Target, cytochrome c2 from Rubrivivax gelatinosus: ATPAELATKAGCAVCHQPTAKGLGPSYQEIAKKYKGQAGAPALMAERVRKGSVGIFGKLPMTPTPPARISDADLKLVIDWILKTP

Starting antibody Fv, numbered sequentially along each chain: VH: QVQLVQSGAEVKKPGSSVKVSCKASGGNFFFLATHWVRQAPGQGLEWMGGISLYYGTTDYNQRFKGRVTITADESTSTAYMELSSLRSEDTAVYYCARSITRSFEHPVLYYWGQGTLVTVSS VL: DIVMTQTPLSLSVTPGQPASISCRSSQSLLYKGKVNLLHWYLQKPGQSPQLLIYFVDDRESGVPDRFSGSGSGTDFTLKISRVEAEDVGVYYCMQALQLPPTFGQGTKLEIK

Computed backbone of the complex, before any changes:
């Protein structure tokens, strides 16, 4: 499965789109915020697992459990998001 | 373009049960939480409960003390609310609504059904 | 349960004049020190409620900019800068911080 397909199955696409802001930030906006930061993949994974509020906007991002996406697949998705031009 | 279409009006006797359906169109049925809100004639809005298929959870307003059951069928994109042991004060319009989030815990009730009038009289 | 108190419960407004609706919660609606979880809905006559303003001051798509929200903590306000005939209906604030989410009593807006 492609990283885009994994993200959709995990429920990320409900709020996130590649370049346009939806209910949450675009993948482009996320990549821009984290580019060049050492440790960004781990921090992003933590925020996906535990949820977050107030990082990009007011709508809370709810937790994404391992049953919806494995740690290995989440890494693939995060690496893919970080490559978004 | 999410649409929520509810089942039709019902007239019920005290002591019986009613089950209202809410069919969602558009994507995201599995991912977005569904809520039930009622409105007695001339009164305000009262949350009854919610269901998240994504998390496999449900919760209910304790005011209904076990009389409400909320379920959903992913294959038909339909949520249900059943209210048992009906009383005349349960006469109300029952709305389904869908949050823009995966959890029912901090809802933003963005999509609303048309409402279902349930009249409880003897 | 968090109690939401709206004032006034009824408004009669001459077209073109401003209107203001207050919503007070029994405890702070600030979530994790960052976001107030307070939303406004409008129920027009004979219709389902519809989202008007979310997170205190964000207007939903299609909501005219004459509607604005403000406030924090326990005190929130919805303002209409120039009331129009289409604005009639009942306005509800709702807290989304704790289950059960709870609504204010509603404020009925009518045209004089």
């Amino acid at each position: 499965a492609t990283p885009a397909e994994l993200a959709t199955k995990a429920g990320c696409a409900v709020c996130h789109q590649p370049t346009a802001k939806g209910l949450g930030p675009s993948y482009q906006e996320i990549a821009k915020k984290y580019k060049g930061q050492a440790g960004a993949p781990a921090l992003m994974a933590e925020r996906v697992r535990k949820g977050s509020v107030g990082i990009f906007g007011k709508l809370p991002m709810t937790p994404t459990p391992p049953a919806r996406i494995s740690d290995a697949d989440l890494k693939l998705v995060i690496d893919w998001i970080l490559k978004t031009p | 373009q999410v649409q929520l279409v509810q089942s039709g009006a019902e007239v019920k006797k005290p002591g019986s049960s009613v089950k209202v359906s809410c069919k969602a169109s558009g994507g995201n049925f599995f991912f977005l939480a569904t809520h039930w809100v009622r409105q007695a004639p001339g009164q305000g809005l009262e949350w009854m409960g919610g269901i998240s298929l994504y998390y496999g959870t449900t919760d209910y307003n304790q005011r209904f003390k076990g009389r409400v059951t909320i379920t959903a069928d992913e294959s038909t994109s339909t949520a249900y609310m059943e209210l048992s042991s009906l009383r005349s004060e349960d006469t109300a319009v029952y709305y389904c609504a869908r949050s823009i989030t995966r959890s029912f815990e901090h809802p933003v009730l963005y999509y609303w059904g048309q409402g279902t009038l349930v009249t409880v009289s003897s | 349960d968090i109690v939401m108190t709206q004032t006034p419960l009824s408004l009669s407004v001459t077209p073109g004049q401003p209107a203001s609706i207050s919503c007070r919660s029994s405890q702070s609606l600030l979530y994790k020190g960052k976001v107030n979880l307070l939303h406004w809905y409008l129920q027009k006559p004979g219709q389902s409620p519809q989202l008007l303003i979310y997170f205190v001051d964000d207007r939903e798509s299609g909501v005219p900019d004459r509607f604005s929200g403000s406030g924090s903590g326990t005190d929130f306000t919805l303002k209409i800068s120039r009331v129009e005939a289409e604005d009639v209906g009942v306005y509800y604030c709702m807290q989304a911080l704790q289950l059960p989410p709870t609504f204010g009593q509603g404020t009925k807006l009518e045209i004089k």

All structures and binding effects described here are computed, not measured.

## Variant 1

The changes are heavy-chain I100L, T101G and R102P. I100 rests against target L23 and L59, T101 touches target L59, and R102 hydrogen-bonds to target A10, T62, P63 and T64. The predicted outcome is a loss of binding, so the starting design remains the parent sequence.

Neither heavy-chain L100 nor G101 holds target L59, and proline trades the arginine's hydrogen bonds for simple contact with target T62. Either loss could contribute.

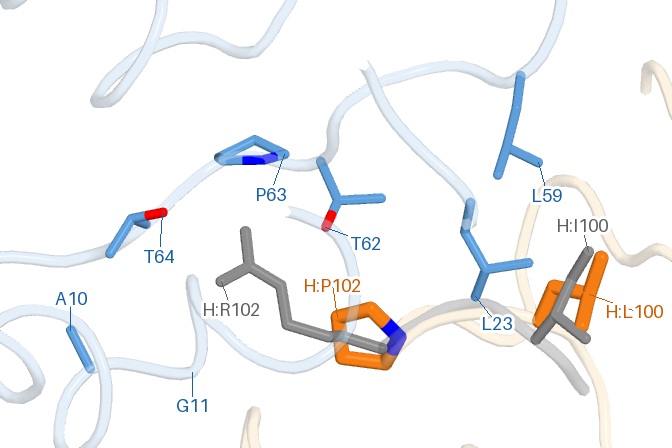
Heavy-chain R102P and I100L near target L23, L59 and T62, with old side chains gray, new ones orange and target residues blue. Here and below, any dashes link polar atoms that lie close in one sampled model; the text follows the consensus of the predictions, so the two can differ.

## Variant 2

Heavy-chain I100L and R102P return, now with heavy-chain L32F, where leucine only grazes target V14. Predicted affinity: improved. This becomes the parent sequence.

Heavy-chain F32 spans target V14 and L23, its neighbour F31 gains target C15, and heavy-chain L100 and T101 both hold target L59. Fuller nonpolar coverage plausibly outweighs the lost arginine bonds, though the advantage over variant 1 could reflect the new ring, the retained threonine or both.

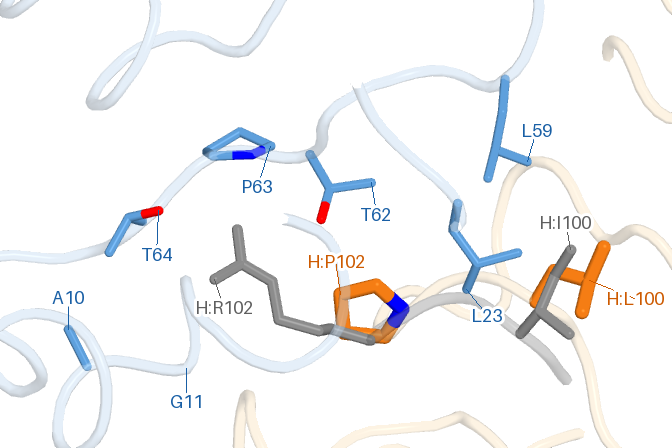
Heavy-chain R102P and I100L beside target A10, L23, L59 and T62.

## Variant 3

Heavy-chain L100F, T101M and P102T replace residues that together cover target L23, L59 and T62. When they are introduced, the modelled complex is far weaker, and the parent sequence stays.

The antibody cannot be placed reliably, so contacts offer no explanation. The larger phenylalanine and methionine may crowd CDR-H3.

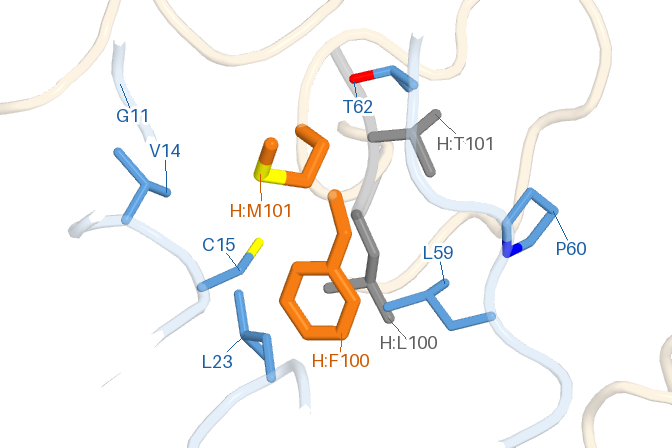
Heavy-chain T101M and L100F with target V14, L23, L59 and T62.

## Variant 4

Heavy-chain F31V and P102Q accompany light-chain K32E. The phenylalanine covers target G11, V14 and C15, the proline meets target T62, and the lysine touches target V53. In the prediction, these changes hurt binding badly and are dropped.

Heavy-chain V31 reaches only target V14, while heavy-chain Q102 hydrogen-bonds to target T62 and light-chain E32 keeps target V53. Losing the broad aromatic face is a likely cost, though the charge reversal may also matter.

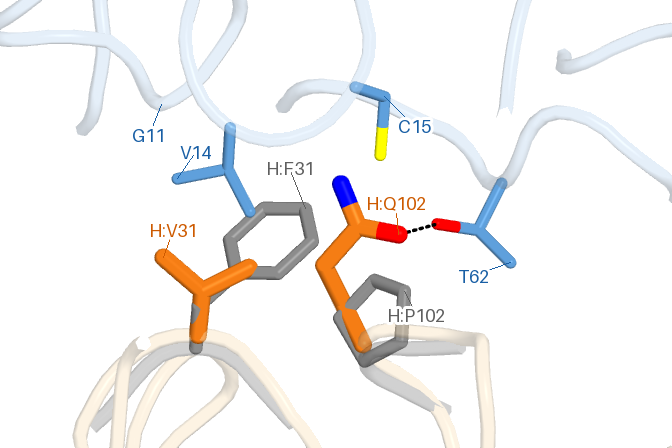
Heavy-chain F31V and P102Q with target G11, V14, C15 and T62.

## Variant 5

Heavy-chain Y55H joins light-chain Y31W and F55V. Heavy-chain Y55 hydrogen-bonds to target T62 and the P63 backbone, and lies against target P63 and P65. Light-chain Y31 touches target V53 and P60, and light-chain F55 covers target K58 to P60. Relative to the parent sequence, the variant is expected to bind far worse and is set aside.

No reliable bound arrangement emerges. Altering aromatic contacts on both chains may be too disruptive, but no single change can be blamed.

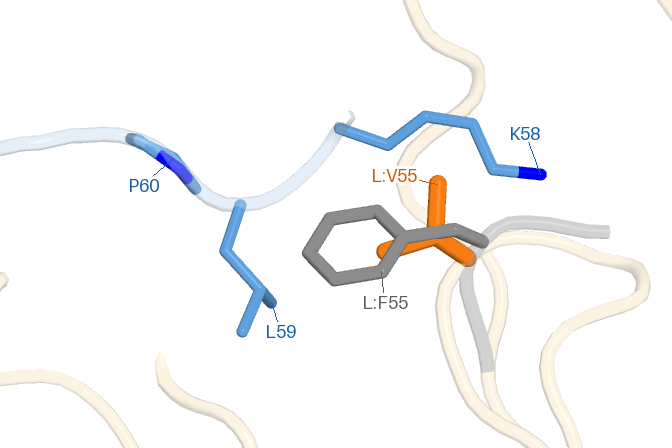
Light-chain F55V with target K58, L59 and P60.

## Variant 6

Heavy-chain F31Y and P102R alter the contacts with target G11, V14, C15 and T62, while light-chain P101L lies outside the interface. The computed outcome is a large loss of binding, and none is kept.

Heavy-chain Y31 hydrogen-bonds to the target backbone at T8 and K9, and the arginine bonds to target A10, T62 and T64. However, heavy-chain F32 leaves target L23, and heavy-chain Y55 no longer lies against target P63 and P65. The added hydrogen bonds apparently do not repay the lost packing.

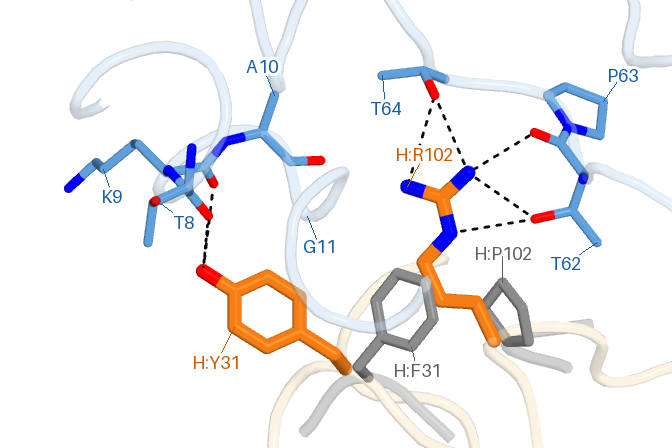
Heavy-chain F31Y and P102R with target T8, K9, A10, T62 and T64.

## Variant 7

The changes are heavy-chain F32W and Y55I with light-chain D57Q. The phenylalanine touches target V14 and L23, the tyrosine holds target T62, P63 and P65, and the aspartate forms a salt bridge with target K58. Predicted affinity: much worse. The parent sequence stands.

The new contacts are too uncertain to interpret. Chemically, isoleucine lacks the hydrogen-bonding hydroxyl, glutamine lacks the charge, and tryptophan may be too large.

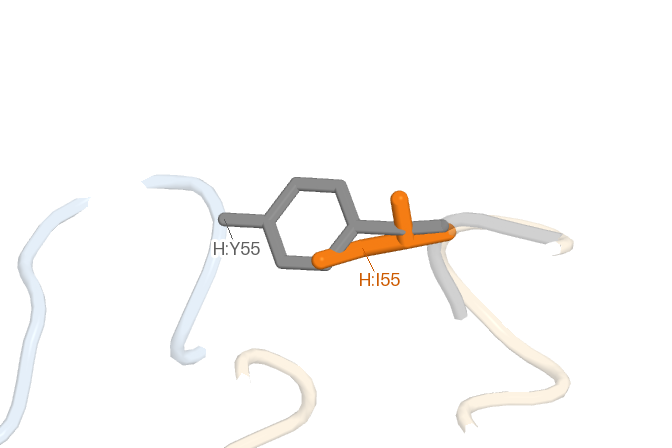
Heavy-chain Y55I, with the old binder laid onto the new pose and no target residue near enough to draw.

## Variant 8

Heavy-chain T57A and S99G and light-chain L37F replace residues with no stable hold on the target. With these introduced, the modelled complex is tighter, and all three enter the parent sequence.

Light-chain F37 reaches target P60, and heavy-chain T101 gains target T62. Meanwhile, light-chain K32 loses target V53 and light-chain F55 loses target P60. Aromatic rings sit well against proline, which may help, but the smaller heavy-chain residues could also let the loops settle.

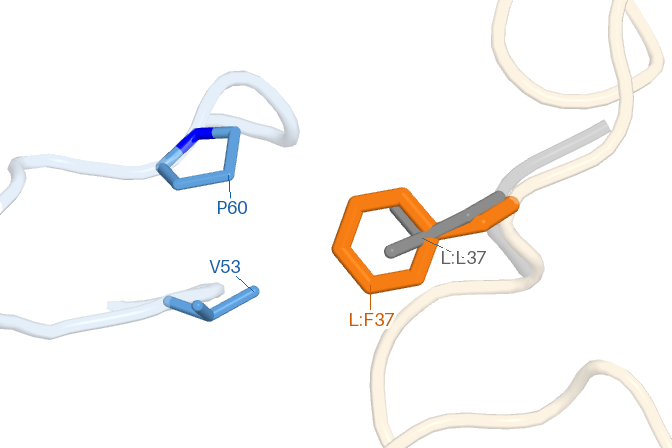
Light-chain L37F with target V53 and P60.

## Variant 9

Heavy-chain E105R comes with light-chain F37M and E60A. Of the old residues, only the phenylalanine touches the target, at P60. Evaluated by computation, the changes help binding slightly and are carried forward.

Light-chain M37 now shares target P60 with light-chain F55. Light-chain K32 and K34 meet target V53 and G54 respectively, while heavy-chain P102 eases away from target T62. Flexible methionine may leave its neighbours more room, although removing two negative charges could also contribute.

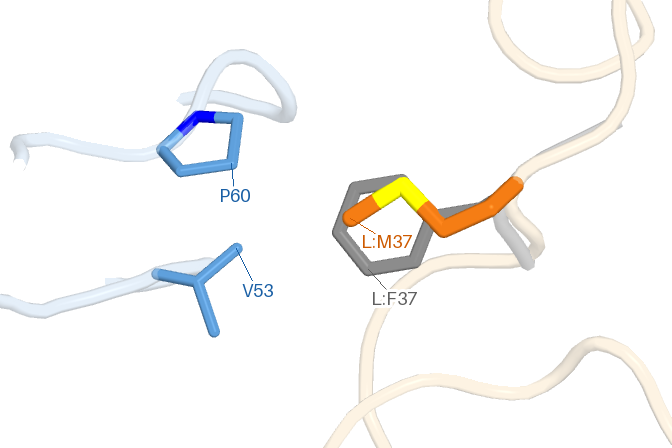
Light-chain F37M with target V53 and P60.

## Variant 10

The changes are heavy-chain Y55Q, T101G and V108L. The tyrosine engages target T62, P63 and P65, the threonine touches target L59 and T62, and the valine skims target L59. Relative to the parent sequence, predicted binding is far worse, so nothing is kept.

Heavy-chain Q55 only brushes target T62 and P63, glycine makes no lasting contact, and light-chain M37 loses target P60. Uncovering this target loop probably accounts for much of the drop.

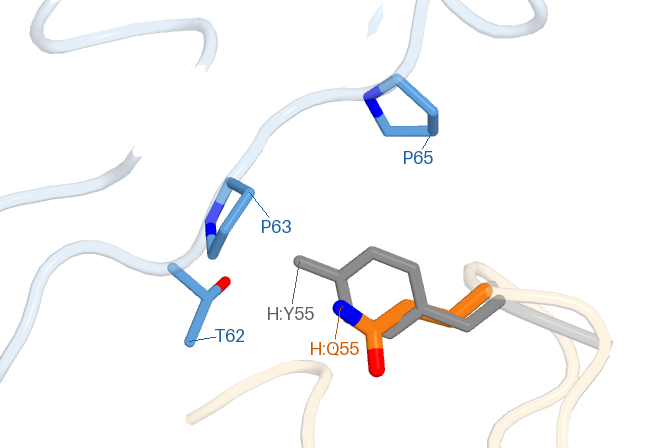
Heavy-chain Y55Q with target T62, P63 and P65.

## Variant 11

Heavy-chain F30W and P102S are paired with light-chain M37V. The old residues respectively lie against target R68, graze target T62 and touch target P60. The predicted outcome is a loss of binding, leaving the parent sequence unchanged.

Tryptophan sits on target G11 and V14 instead of R68. Serine hydrogen-bonds to target T62, but heavy-chain Y55 loses its own bond there. Valine appears too short to reach target P60. The new contacts seem a poor exchange for the old.

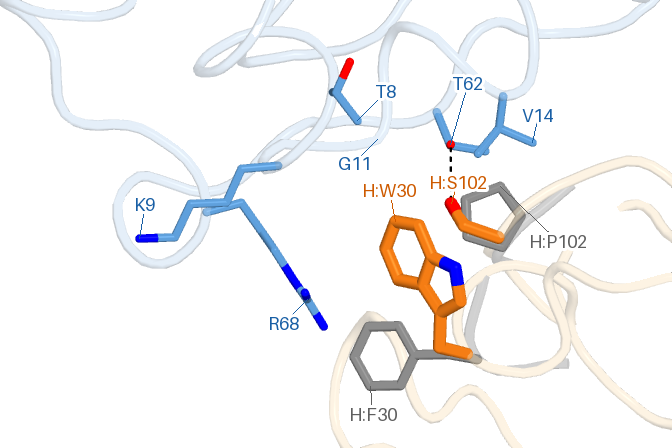
Heavy-chain F30W and P102S with target G11, V14, T62 and R68.

## Variant 12

Light-chain N36Y, M37F and P101L are made together. Only the methionine contacts the target beforehand, at P60. Predicted affinity: roughly maintained. The parent sequence is retained.

Light-chain F37 holds target P60 while light-chain F55 loses it, as in variant 8, suggesting that the rings compete for one surface. The new tyrosine and leucine find no stable target partner.

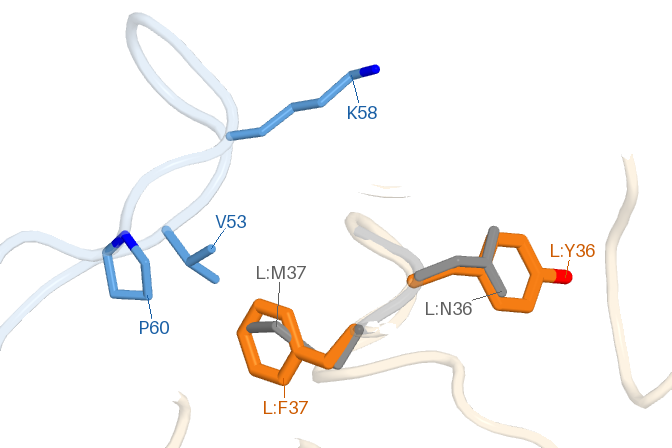
Light-chain M37F and N36Y with target V53, K58 and P60.

## Variant 13

Heavy-chain Y54Q and Y55F accompany light-chain K34F. Heavy-chain Y54 hydrogen-bonds to target A10 and R68 and leans on the latter, heavy-chain Y55 bonds to target T62 and P63, and the lysine touches target G54. With these changes, the modelled complex is far weaker, and they are discarded.

Glutamine still bonds to target R68 but loses target A10. Heavy-chain F55 merely touches target T62, heavy-chain F30 leaves target R68, and light-chain F34 keeps target G54. The tyrosine hydroxyls probably matter, though neither is tested alone.

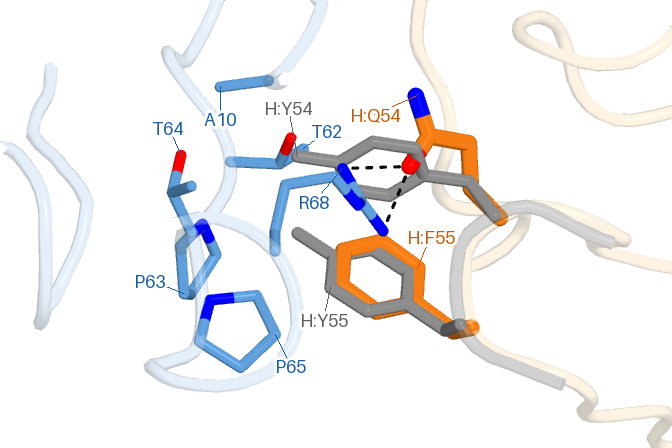
Heavy-chain Y55F and Y54Q with target A10, T62, P63 and R68.

## Variant 14

Heavy-chain F32L and R105E restore starting residues, alongside heavy-chain P107A. Only the phenylalanine has target contacts, at V14 and L23. In the computed evaluation, the changes hurt binding and are not adopted.

Leucine again scarcely reaches target V14, heavy-chain F31 loses target C15, and the light chain loosens at target G54 and P60. Together with variant 2, this suggests that the ring fills the nonpolar patch better, without isolating its effect.

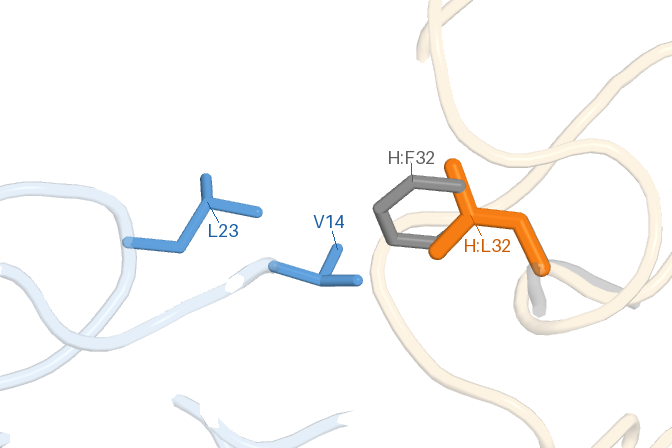
Heavy-chain F32L with target V14 and L23.

## Variant 15

The changes are heavy-chain F32Y, A57T and P102Y. The phenylalanine spans target V14 and L23, the alanine has no target partner, and the proline grazes target T62. Against the parent sequence, this variant is expected to bind far worse and is dropped.

Heavy-chain Y32 keeps only target V14. Heavy-chain Y102 reaches target G11 and V14, bonding to the glycine's backbone, but heavy-chain Y55 loses its packing against target P63 and P65. As in variant 6, a bulky replacement for proline may displace neighbouring rings.

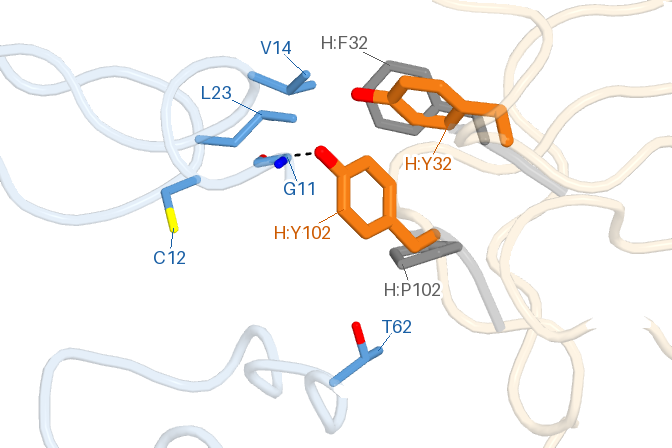
Heavy-chain P102Y and F32Y with target G11, V14, L23 and T62.

## Variant 16

Heavy-chain R105S and V108I join light-chain P101L. The valine skims target L59, and the other two lack stable target contacts. The predicted outcome is a loss of binding, so the parent sequence stays.

The new residues engage the target no more than the old. Elsewhere, heavy-chain L100 and P102 gain target L23 and T62, but light-chain K34 loses target G54, and light-chain M37 and F55 lose target P60. The effect seems indirect, and its source is unclear.

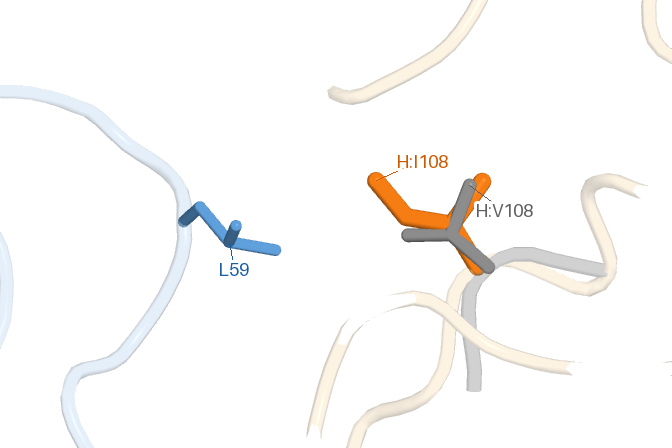
Heavy-chain V108I with target L59.

## Final design

Variant 9 is the best overall and is predicted to bind far better than the start. It carries heavy-chain L32F, T57A, S99G, I100L, R102P and E105R, with light-chain L37M and E60A.

Final sequence: VH: QVQLVQSGAEVKKPGSSVKVSCKASGGNFFFFATHWVRQAPGQGLEWMGGISLYYGATDYNQRFKGRVTITADESTSTAYMELSSLRSEDTAVYYCARGLTPSFRHPVLYYWGQGTLVTVSS VL: DIVMTQTPLSLSVTPGQPASISCRSSQSLLYKGKVNMLHWYLQKPGQSPQLLIYFVDDRASGVPDRFSGSGSGTDFTLKISRVEAEDVGVYYCMQALQLPPTFGQGTKLEIK

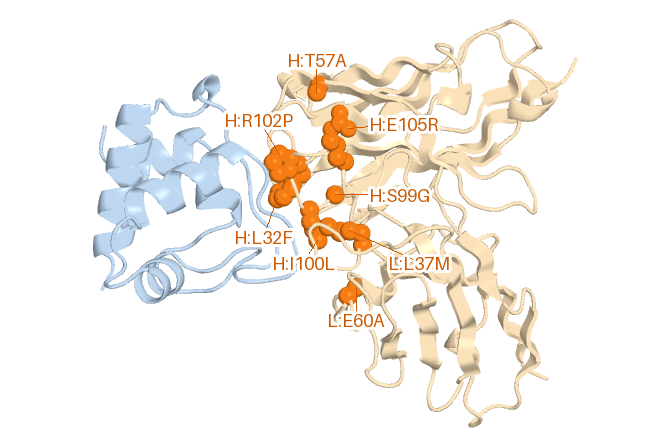
The whole final complex, with the target pale blue, the binder pale orange and side chains that differ from the start as orange spheres.

## What the target favors

Because the changes come in groups, preferences at single positions are inferences. The predictions favor phenylalanines at heavy-chain 31 and 32 over target G11, V14, C15 and L23, with heavy-chain F30 against target R68. They favor tyrosines at heavy-chain 54 and 55, which combine ring packing with hydrogen bonds around target A10, T62, P63 and R68. Compact heavy-chain L100, T101 and P102 suit the surface near target L59 and T62.

On the light chain, methionine or phenylalanine at 37 suits target P60. Light-chain Y31, K32 and V35 cover target V53, light-chain F55 lies along target K58 to P60, and acidic light-chain D57 and D58 pair with target K58.

The predictions argue against shrinking the interface aromatics, replacing heavy-chain Y55, or placing glycine at heavy-chain 101. They also disfavor tyrosine at heavy-chain 31 or 32 combined with a bulky residue at heavy-chain 102, where new hydrogen bonds come at the expense of established packing.